Researcher: How does a nanobody grip a site that offers exposed strand backbone, greasy side chains and acidic helices all at once? The target is a DUF4276 family protein from Campylobacterota.

Target sequence: MSNVLIVESENDKFFIEALITNISANIEIGQPICAIDEYECLGGMSNLEERLRALTHRIIKGEIDRVGIIFDADAVGIEERTDQIQEKIDLIVAELPEESNKVKFFIYIQNSEGHGELETVLKAIKSEDAIVADCLESWQECLPDNKKLSSKEFDKFWIQIYQRYDCCTKKEQKQAGLKCNNEVSLKEKAIWNFDNKILNDLKKFLNELGDE

Starting nanobody: QVQLQESGGGLVAAGGSLRLSCAASGNTISDIIMGWYRQAPGKERELVASIYSDGSTNYADSVKGRFTISRDNAKNTVYLAMASLKPEDTAVYYCAATNTYVLPSLLSSPKLYQYWGQGTQVTVSS

Computed backbone of the complex, before any changes:
Amino acid sequence: MSNVLIVESENDKFFIEALITNISANIEIGQPICAIDEYECLGGMSNLEERLRALTHRIIKGEIDRVGIIFDADAVGIEERTDQIQEKIDLIVAELPEESNKVKFFIYIQNSEGHGELETVLKAIKSEDAIVADCLESWQECLPDNKKLSSKEFDKFWIQIYQRYDCCTKKEQKQAGLKCNNEVSLKEKAIWNFDNKILNDLKKFLNELGDE
Amino acid sequence: QVQLQESGGGLVAAGGSLRLSCAASGNTISDIIMGWYRQAPGKERELVASIYSDGSTNYADSVKGRFTISRDNAKNTVYLAMASLKPEDTAVYYCAATNTYVLPSLLSSPKLYQYWGQGTQVTVSS
């Protein structure tokens, strides 16, 4: 029997994998539902529906106990995102045979103070001095309103600069695409405080999902 | 499928007490989230209390300290003990259940719940 987790992006997968390294949770994290190079998960609810349908074969065979779903709150917030996901769950459950309807669903919405996405959380849990990256705040403030990066674009850019220029050595920076990316930083570098209290709810969720 | 049946409603004087019951069939309540909602005339349905599978509970601010949700797994029944009743507690009370786990801050969304009882009327006279 398996506990399956659906995530939006490859970076979500890297983050959750890093977070569960120190917890006893049996969770299968599948291929993310959005393309690797998307800044936004356009069509994310449609892709979620397709992924849930793809799991029904395993659900009917009794191979899956629990299905977890993690999405970003973005601008719409936690409640609206949860309602959207629950609607997709209800569609799938209505199509299952009654005898296979024992699977349990789990929803978590990534957020910092009710909004945002993975990069919002990562920015909040940094453990290194963000000397170069913090200069981006002044750069963004300097821009005319019609040239400012969106909050989502800015946080992603901030994380890239933090990883590359505040946390990598000069030698690593020469190969920044290989050495200073999210996968390497989350798996191999000590630049994130995984004990930060803002992660307590997510850790509780992962323990509930992965518990026998 | 879970079927829910409420009982215990009625007319009671202000300051009085009632206990609502919600008998479940078709599934074990120890494995799901159960809640009580109420809907007063002309108002939207609102969460009153909820109970997780691990026994932890949550309450609306308007009823905290006066209402207690509990369950009896052997009888597959959830209860709402209501004390110090006020006229503004007058409503139809609904039992609800969901198989979806969320953190407590999201329990108030009615869309979360797949199973609903028929409702039982509680009327508090002044």

Modeller: It has to pair hydrogen bonds and cover nonpolar surface without stranding a charge. Here CDR3 lies along the target strand from K104 to I109 and reaches the flanking helices. Numbering is sequential along each chain, not an antibody scheme. All structures and binding changes here are computed, not measured.

Researcher: The first trial is T100N+V102G. Binder T100 hydrogen-bonds to target Q86 and rests against F105 and I107, while binder V102 grazes target T82 and I107.

Modeller: Predicted affinity falls sharply, and no reliable pose emerges. Losing two branched side chains may loosen the loop's strand-like shape.

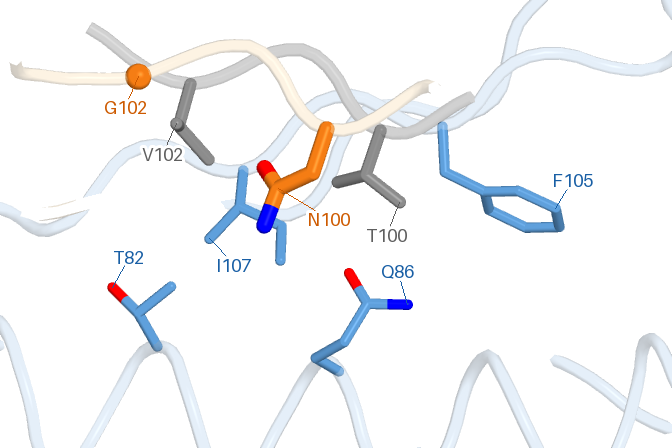
T100N+V102G is laid onto the parent's pose near target T82, Q86, F105 and I107, with old side chains gray, new ones orange and target residues blue. Here and below, any dashes link polar atoms that lie close in one sampled model; the discussion ignores those that don't recur across predictions.

Researcher: What about V102K+L103W? Binder L103 sits against target Y108, D201 and K204.

Modeller: It scores far below the parent sequence and has no convincing placement. Bulk or added charge could be responsible.

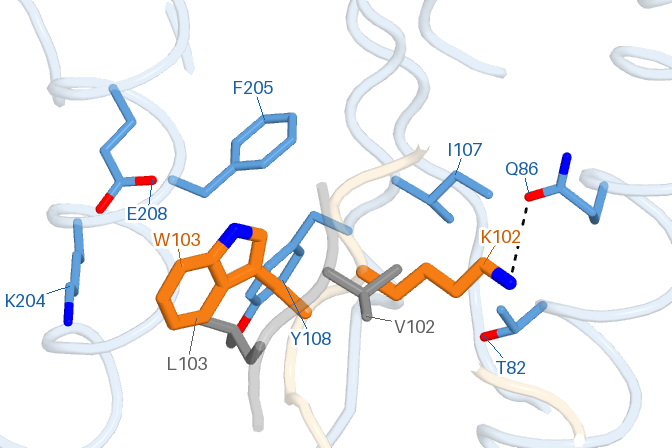
V102K+L103W is shown with target T82, I107, Y108 and K204.

Researcher: And D31N+T100Y? Binder D31, in CDR1, hydrogen-bonds through its backbone to target K104.

Modeller: This is expected to be a much weaker binder, with an uncertain pose. A ring may not fit the threonine's space, though the lost charge could also matter.

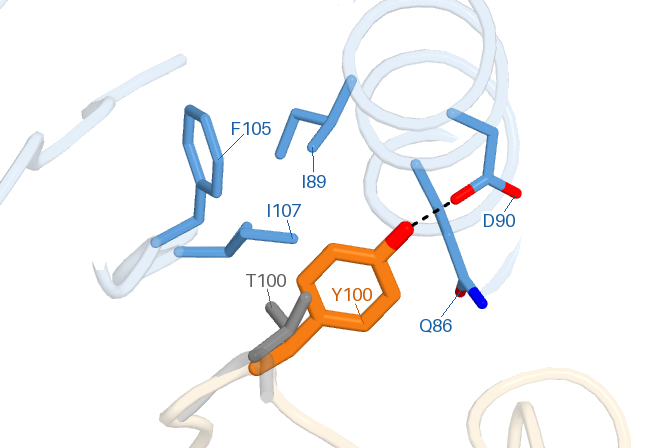
T100Y is shown with target Q86, I89, F105 and I107.

Researcher: Y101K+K111N? Binder Y101 pairs its backbone with target F105 and I107, and its ring meets F106, F205 and E208. Binder K111 lies on target D83 and forms a salt bridge with E87.

Modeller: Predicted affinity falls steeply, and the complex cannot be placed reliably. Removing both aromatic packing and a charge pair probably costs too much.

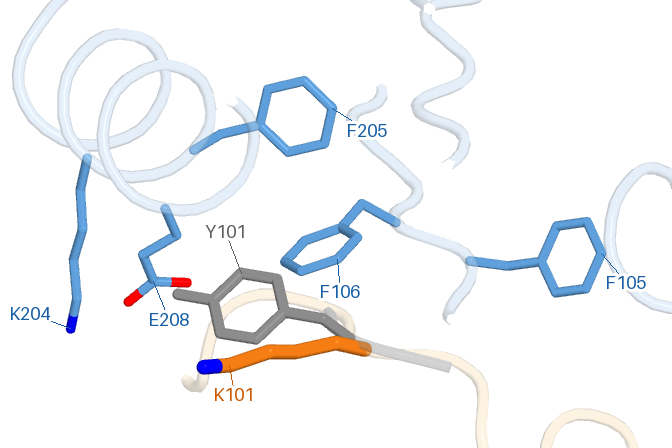
Y101K is shown with target F105, F106, F205 and E208.

Researcher: T100L+L103G changes the residues touching target Q86 and Y108. How does it fare?

Modeller: It scores far below the parent sequence. The binder shifts, putting L100 against target I78 and I109 and the G103 backbone within bonding reach of target D201. New polar contacts form, but binder Y101 loses its backbone bond to target F105, suggesting disrupted strand pairing.

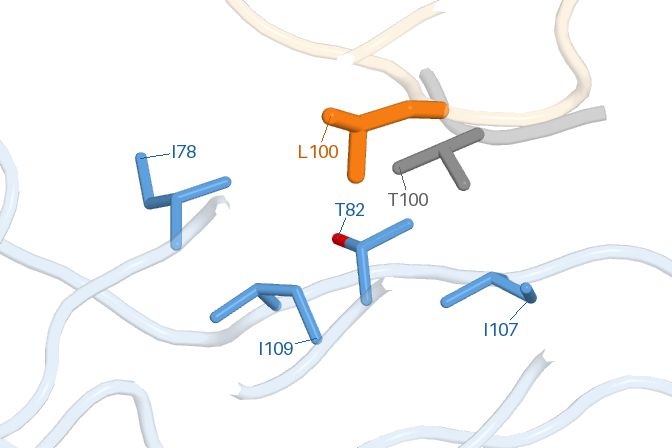
T100L is shown near target I78, I107 and I109, with the old binder laid onto the new pose.

Researcher: D31M+L103F alters the residues beside target K104 and Y108.

Modeller: The pair is expected to be a weaker binder. Binder M31 holds no lasting contact, while F103 meets target I78, Y108, I109 and D201 but misses K204. Extra packing elsewhere apparently fails to compensate.

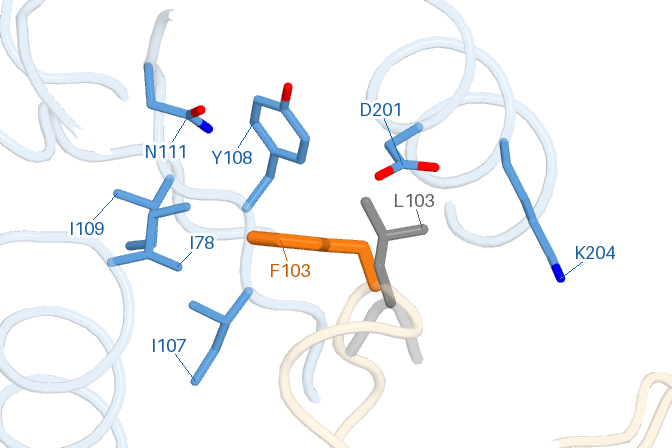
L103F is shown with target I78, Y108, I109 and D201.

Researcher: What of D31E+Y101P, at two positions whose backbones bond to the target strand?

Modeller: Predicted affinity falls a long way, leaving no trustworthy pose. Proline lacks the backbone NH used in strand pairing, a likely cause, although it is not tested alone.

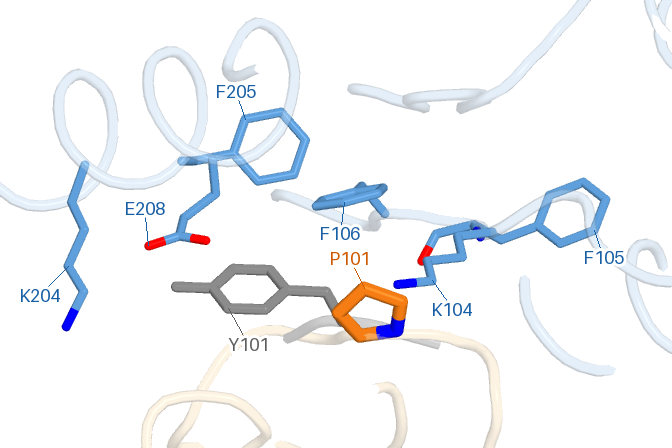
Y101P is laid onto the parent's pose near target F105, F106 and F205.

Researcher: N99Y is a single swap. Binder N99 only brushes target K104 and F105.

Modeller: It scores about level with the parent sequence, so it is not kept. The tyrosine covers target I89, V93 and F105 and hydrogen-bonds to D90. More contact need not improve a prediction.

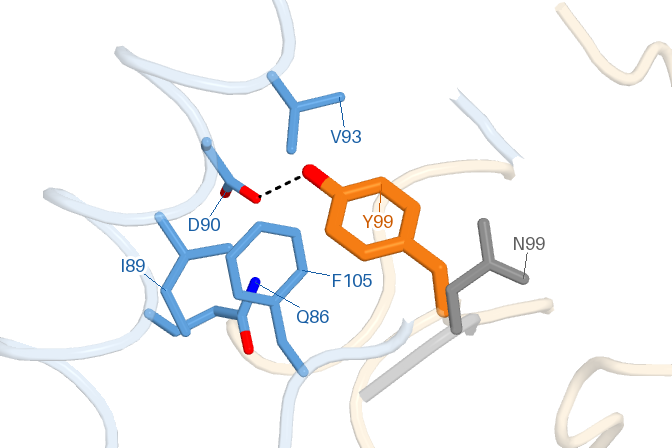
N99Y is shown with target I89, D90, V93 and F105.

Researcher: And I32Y? Binder I32, in CDR1, has no persistent contact with the target.

Modeller: Predicted affinity rises, and I32Y joins the parent sequence. The tyrosine makes no lasting contact either, so the interface does not explain the gain. It might support the binder's own loops.

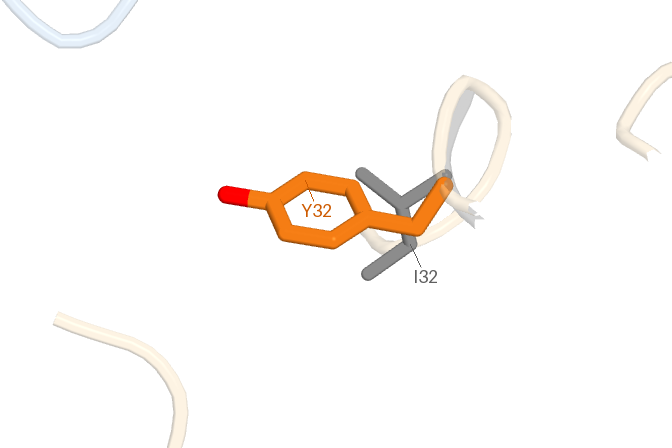
I32Y is shown with no target residue close enough to draw.

Researcher: L103N+L112Q replaces the binder leucine on target Y108 and another that skims target Q86.

Modeller: That scores below the new parent sequence. Binder N103 meets target I78, Y108 and I109, bonding to the I109 backbone, while Q112 grazes target T82 and D83. The pose moves, breaking the bonds from binder T100 to target Q86 and binder S109 to target D83, which may outweigh the gains.

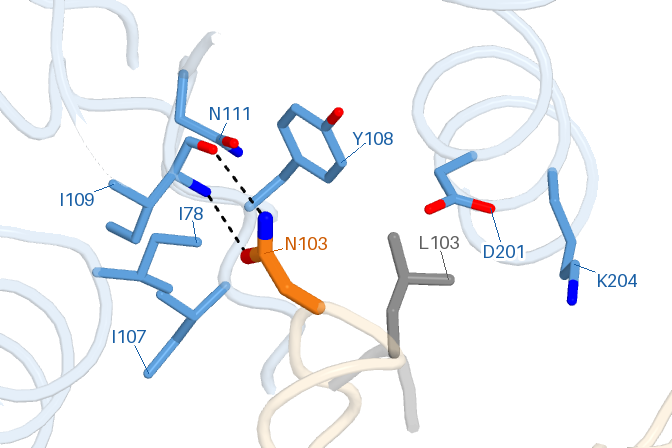
L103N is shown with target I78, Y108 and I109.

Researcher: Y101R+L112I? That changes the ring on target F106 and F205, and the same leucine near Q86.

Modeller: It is expected to be a far weaker binder. Binder R101 keeps the backbone pairing and forms a salt bridge with target E208, but loses F205 and approaches the positive K204. Binder I112 settles against target Q86. Repulsion and poorer packing are plausible costs.

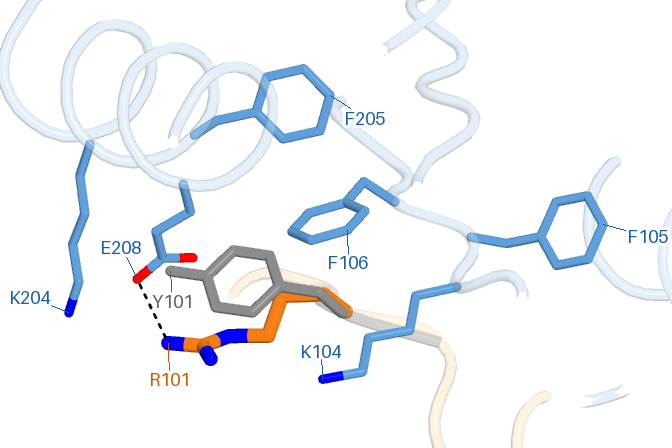
Y101R is shown with target F106, K204, F205 and E208.

Researcher: How about N27A+S109H? Binder N27 has no stable target contact, and binder S109 hydrogen-bonds to target D83.

Modeller: Predicted affinity falls. Binder A27 remains unengaged, and H109 keeps the bond while leaning on target E79 and D83. Binder D31 loses its backbone bond to target K104, but the cause of the decline is unclear.

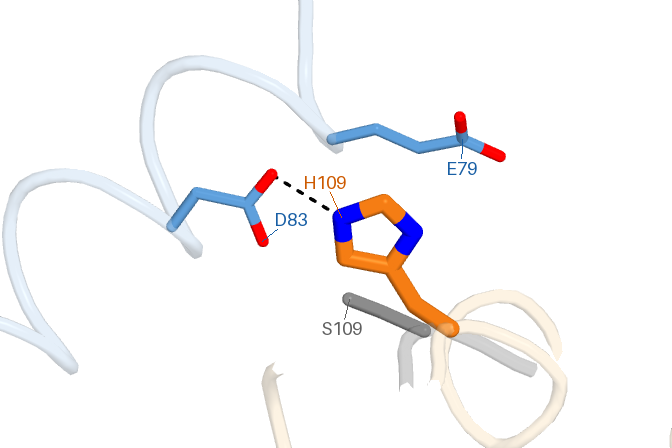
S109H is shown with target E79 and D83.

Researcher: T100E alone replaces the threonine nestled among target Q86, F105 and I107.

Modeller: It scores far below the parent sequence, with no dependable pose. Since asparagine, tyrosine and leucine also appear in losing pairs, I infer that this spot suits threonine's compact combination of hydroxyl and methyl.

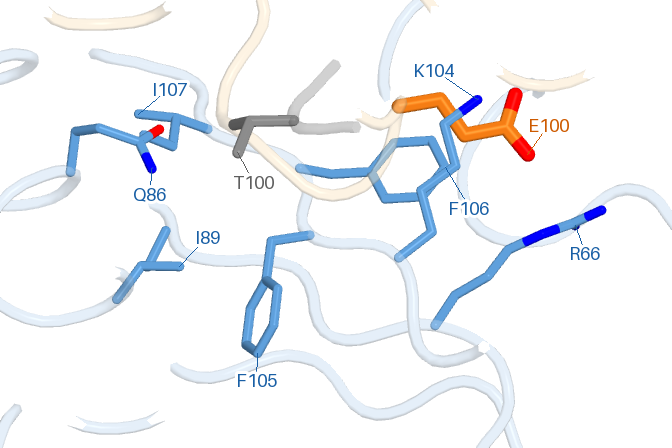
T100E is laid onto the parent's pose near target Q86, F105 and I107.

Researcher: Y101F+L112T removes a hydroxyl from the ring on target F106, F205 and E208, and shrinks the leucine near Q86.

Modeller: Predicted affinity falls heavily. Yet binder F101 keeps the tyrosine's contacts, T112 still skims target Q86, and binder S109 gains a bond to target E79. The contacts do not explain this, and neither swap can be singled out.

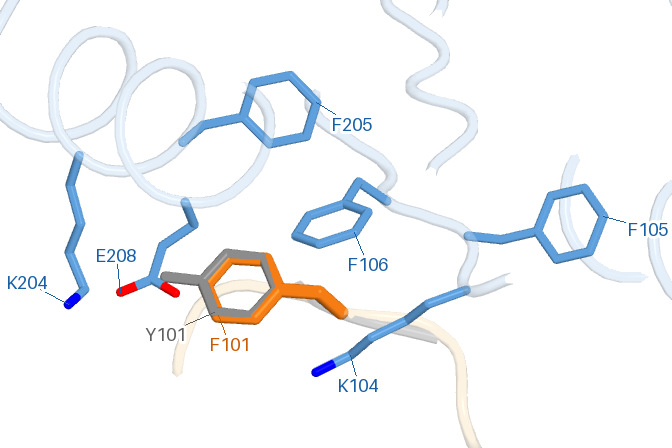
Y101F is shown with target F105, F106, F205 and E208.

Researcher: N58Y? Binder N58, in CDR2, makes no regular contact with the target.

Modeller: Predicted affinity is essentially unchanged, and the parent sequence stays. The tyrosine also remains clear of the target.

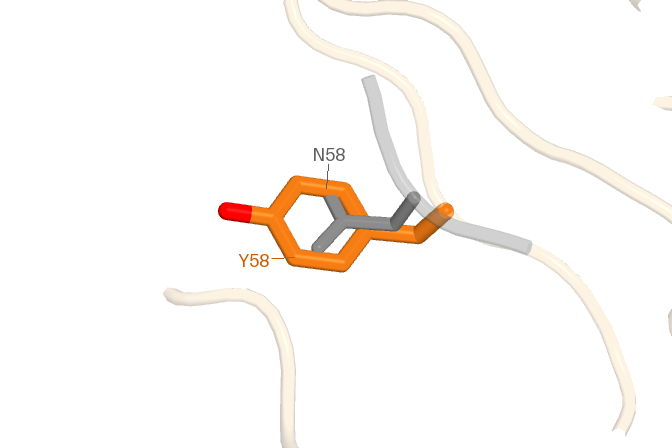
N58Y is shown with no target residue near enough to draw.

Researcher: What about N27E+L106Y? Binder N27 is unengaged, while binder L106 rests on target I78, E79 and T82.

Modeller: This is expected to be a stronger binder, and both swaps enter the parent sequence. Binder Y106 lies against target I78, T82, Y108 and I109 and hydrogen-bonds to the I109 backbone. That added anchor may help, though binder E27 could contribute without any lasting contact.

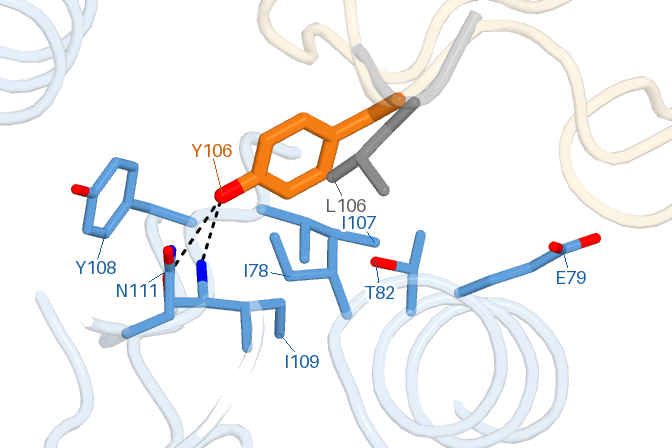
L106Y is shown with target I78, T82, Y108 and I109.

Researcher: V102I+L112T changes binder residues that only graze target I107 and Q86, respectively.

Modeller: It scores far below the parent sequence. Binder I102 presses on target T82 and T112 on target Q86, while binder Y106 loses T82 and its bond to target I109. Crowding may displace the tyrosine, but L112T also occurs in an earlier large drop.

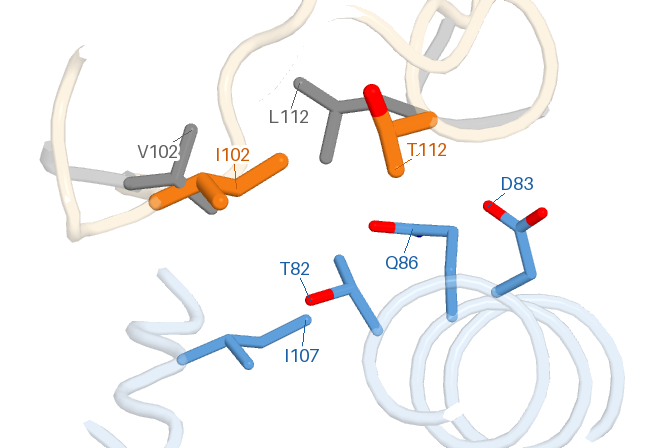
V102I+L112T is shown with target T82, Q86 and I107.

Researcher: And I29V+Y106Q? Binder I29 has no sustained target contact, and Y106 is the ring bonded to the target I109 backbone.

Modeller: Predicted affinity rises, so both swaps are kept. Binder Q106 stays against target I78 and hydrogen-bonds to T82 and the I107 backbone, while binder V29 remains unengaged. Binder S109 and K111 gain helix contacts, and binder Q114 loses its bond to target D90. Glutamine's amide may suit this partly polar spot, though its effect is not isolated.

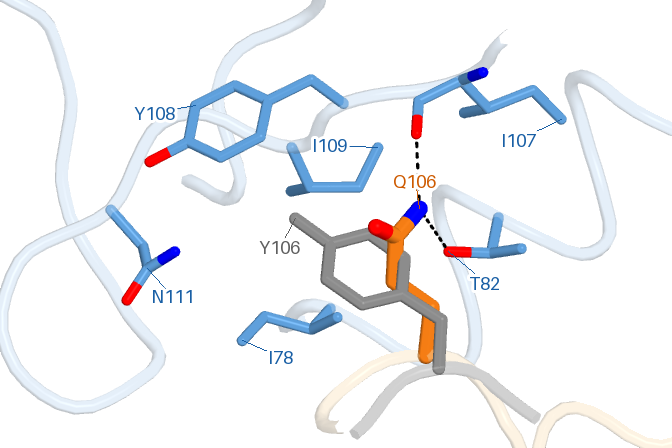
Y106Q is shown with target I78, T82 and I107.

Researcher: Which design comes out best overall?

Modeller: The one carrying N27E+I29V+I32Y+L106Q relative to the start. It is expected to be a much stronger binder, and its interface is predicted with confidence.

Final sequence: QVQLQESGGGLVAAGGSLRLSCAASGETVSDYIMGWYRQAPGKERELVASIYSDGSTNYADSVKGRFTISRDNAKNTVYLAMASLKPEDTAVYYCAATNTYVLPSQLSSPKLYQYWGQGTQVTVSS

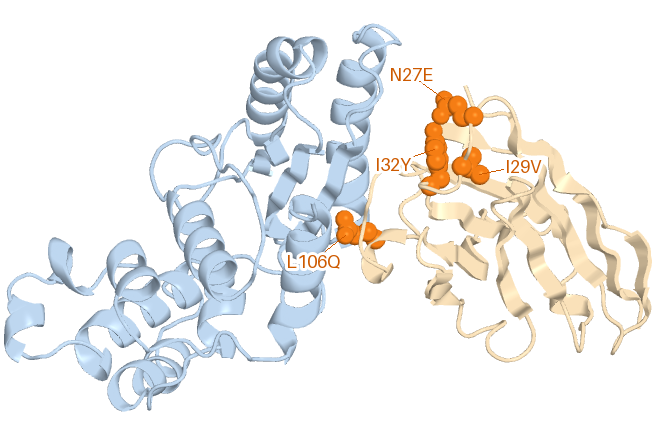
The final complex shows the target in pale blue, the binder in pale orange and side chains differing from the start as orange spheres.

Researcher: So what does this target want from a binder?

Modeller: The predictions favor preserving the CDR3 core. That means threonine at binder 100 against target Q86, tyrosine at 101 pairing with the target strand and covering F106 and F205, and leucine at 103 against target Y108, D201 and K204. At binder 106, they favor a side chain that both touches target I78 and hydrogen-bonds to the strand backbone, as glutamine and tyrosine do.

Binder D31 holds target K104, and binder S109 and K111 hold target D83. Tyrosine at binder 32 is favored for reasons the contacts leave open. The predictions argue against charge at binder 100 or 101, proline at 101, and swaps that shift the pose for extra contacts. Changes at binder 102 and 112 also fare poorly despite their light contacts, although, like most of this evidence, they come from paired swaps.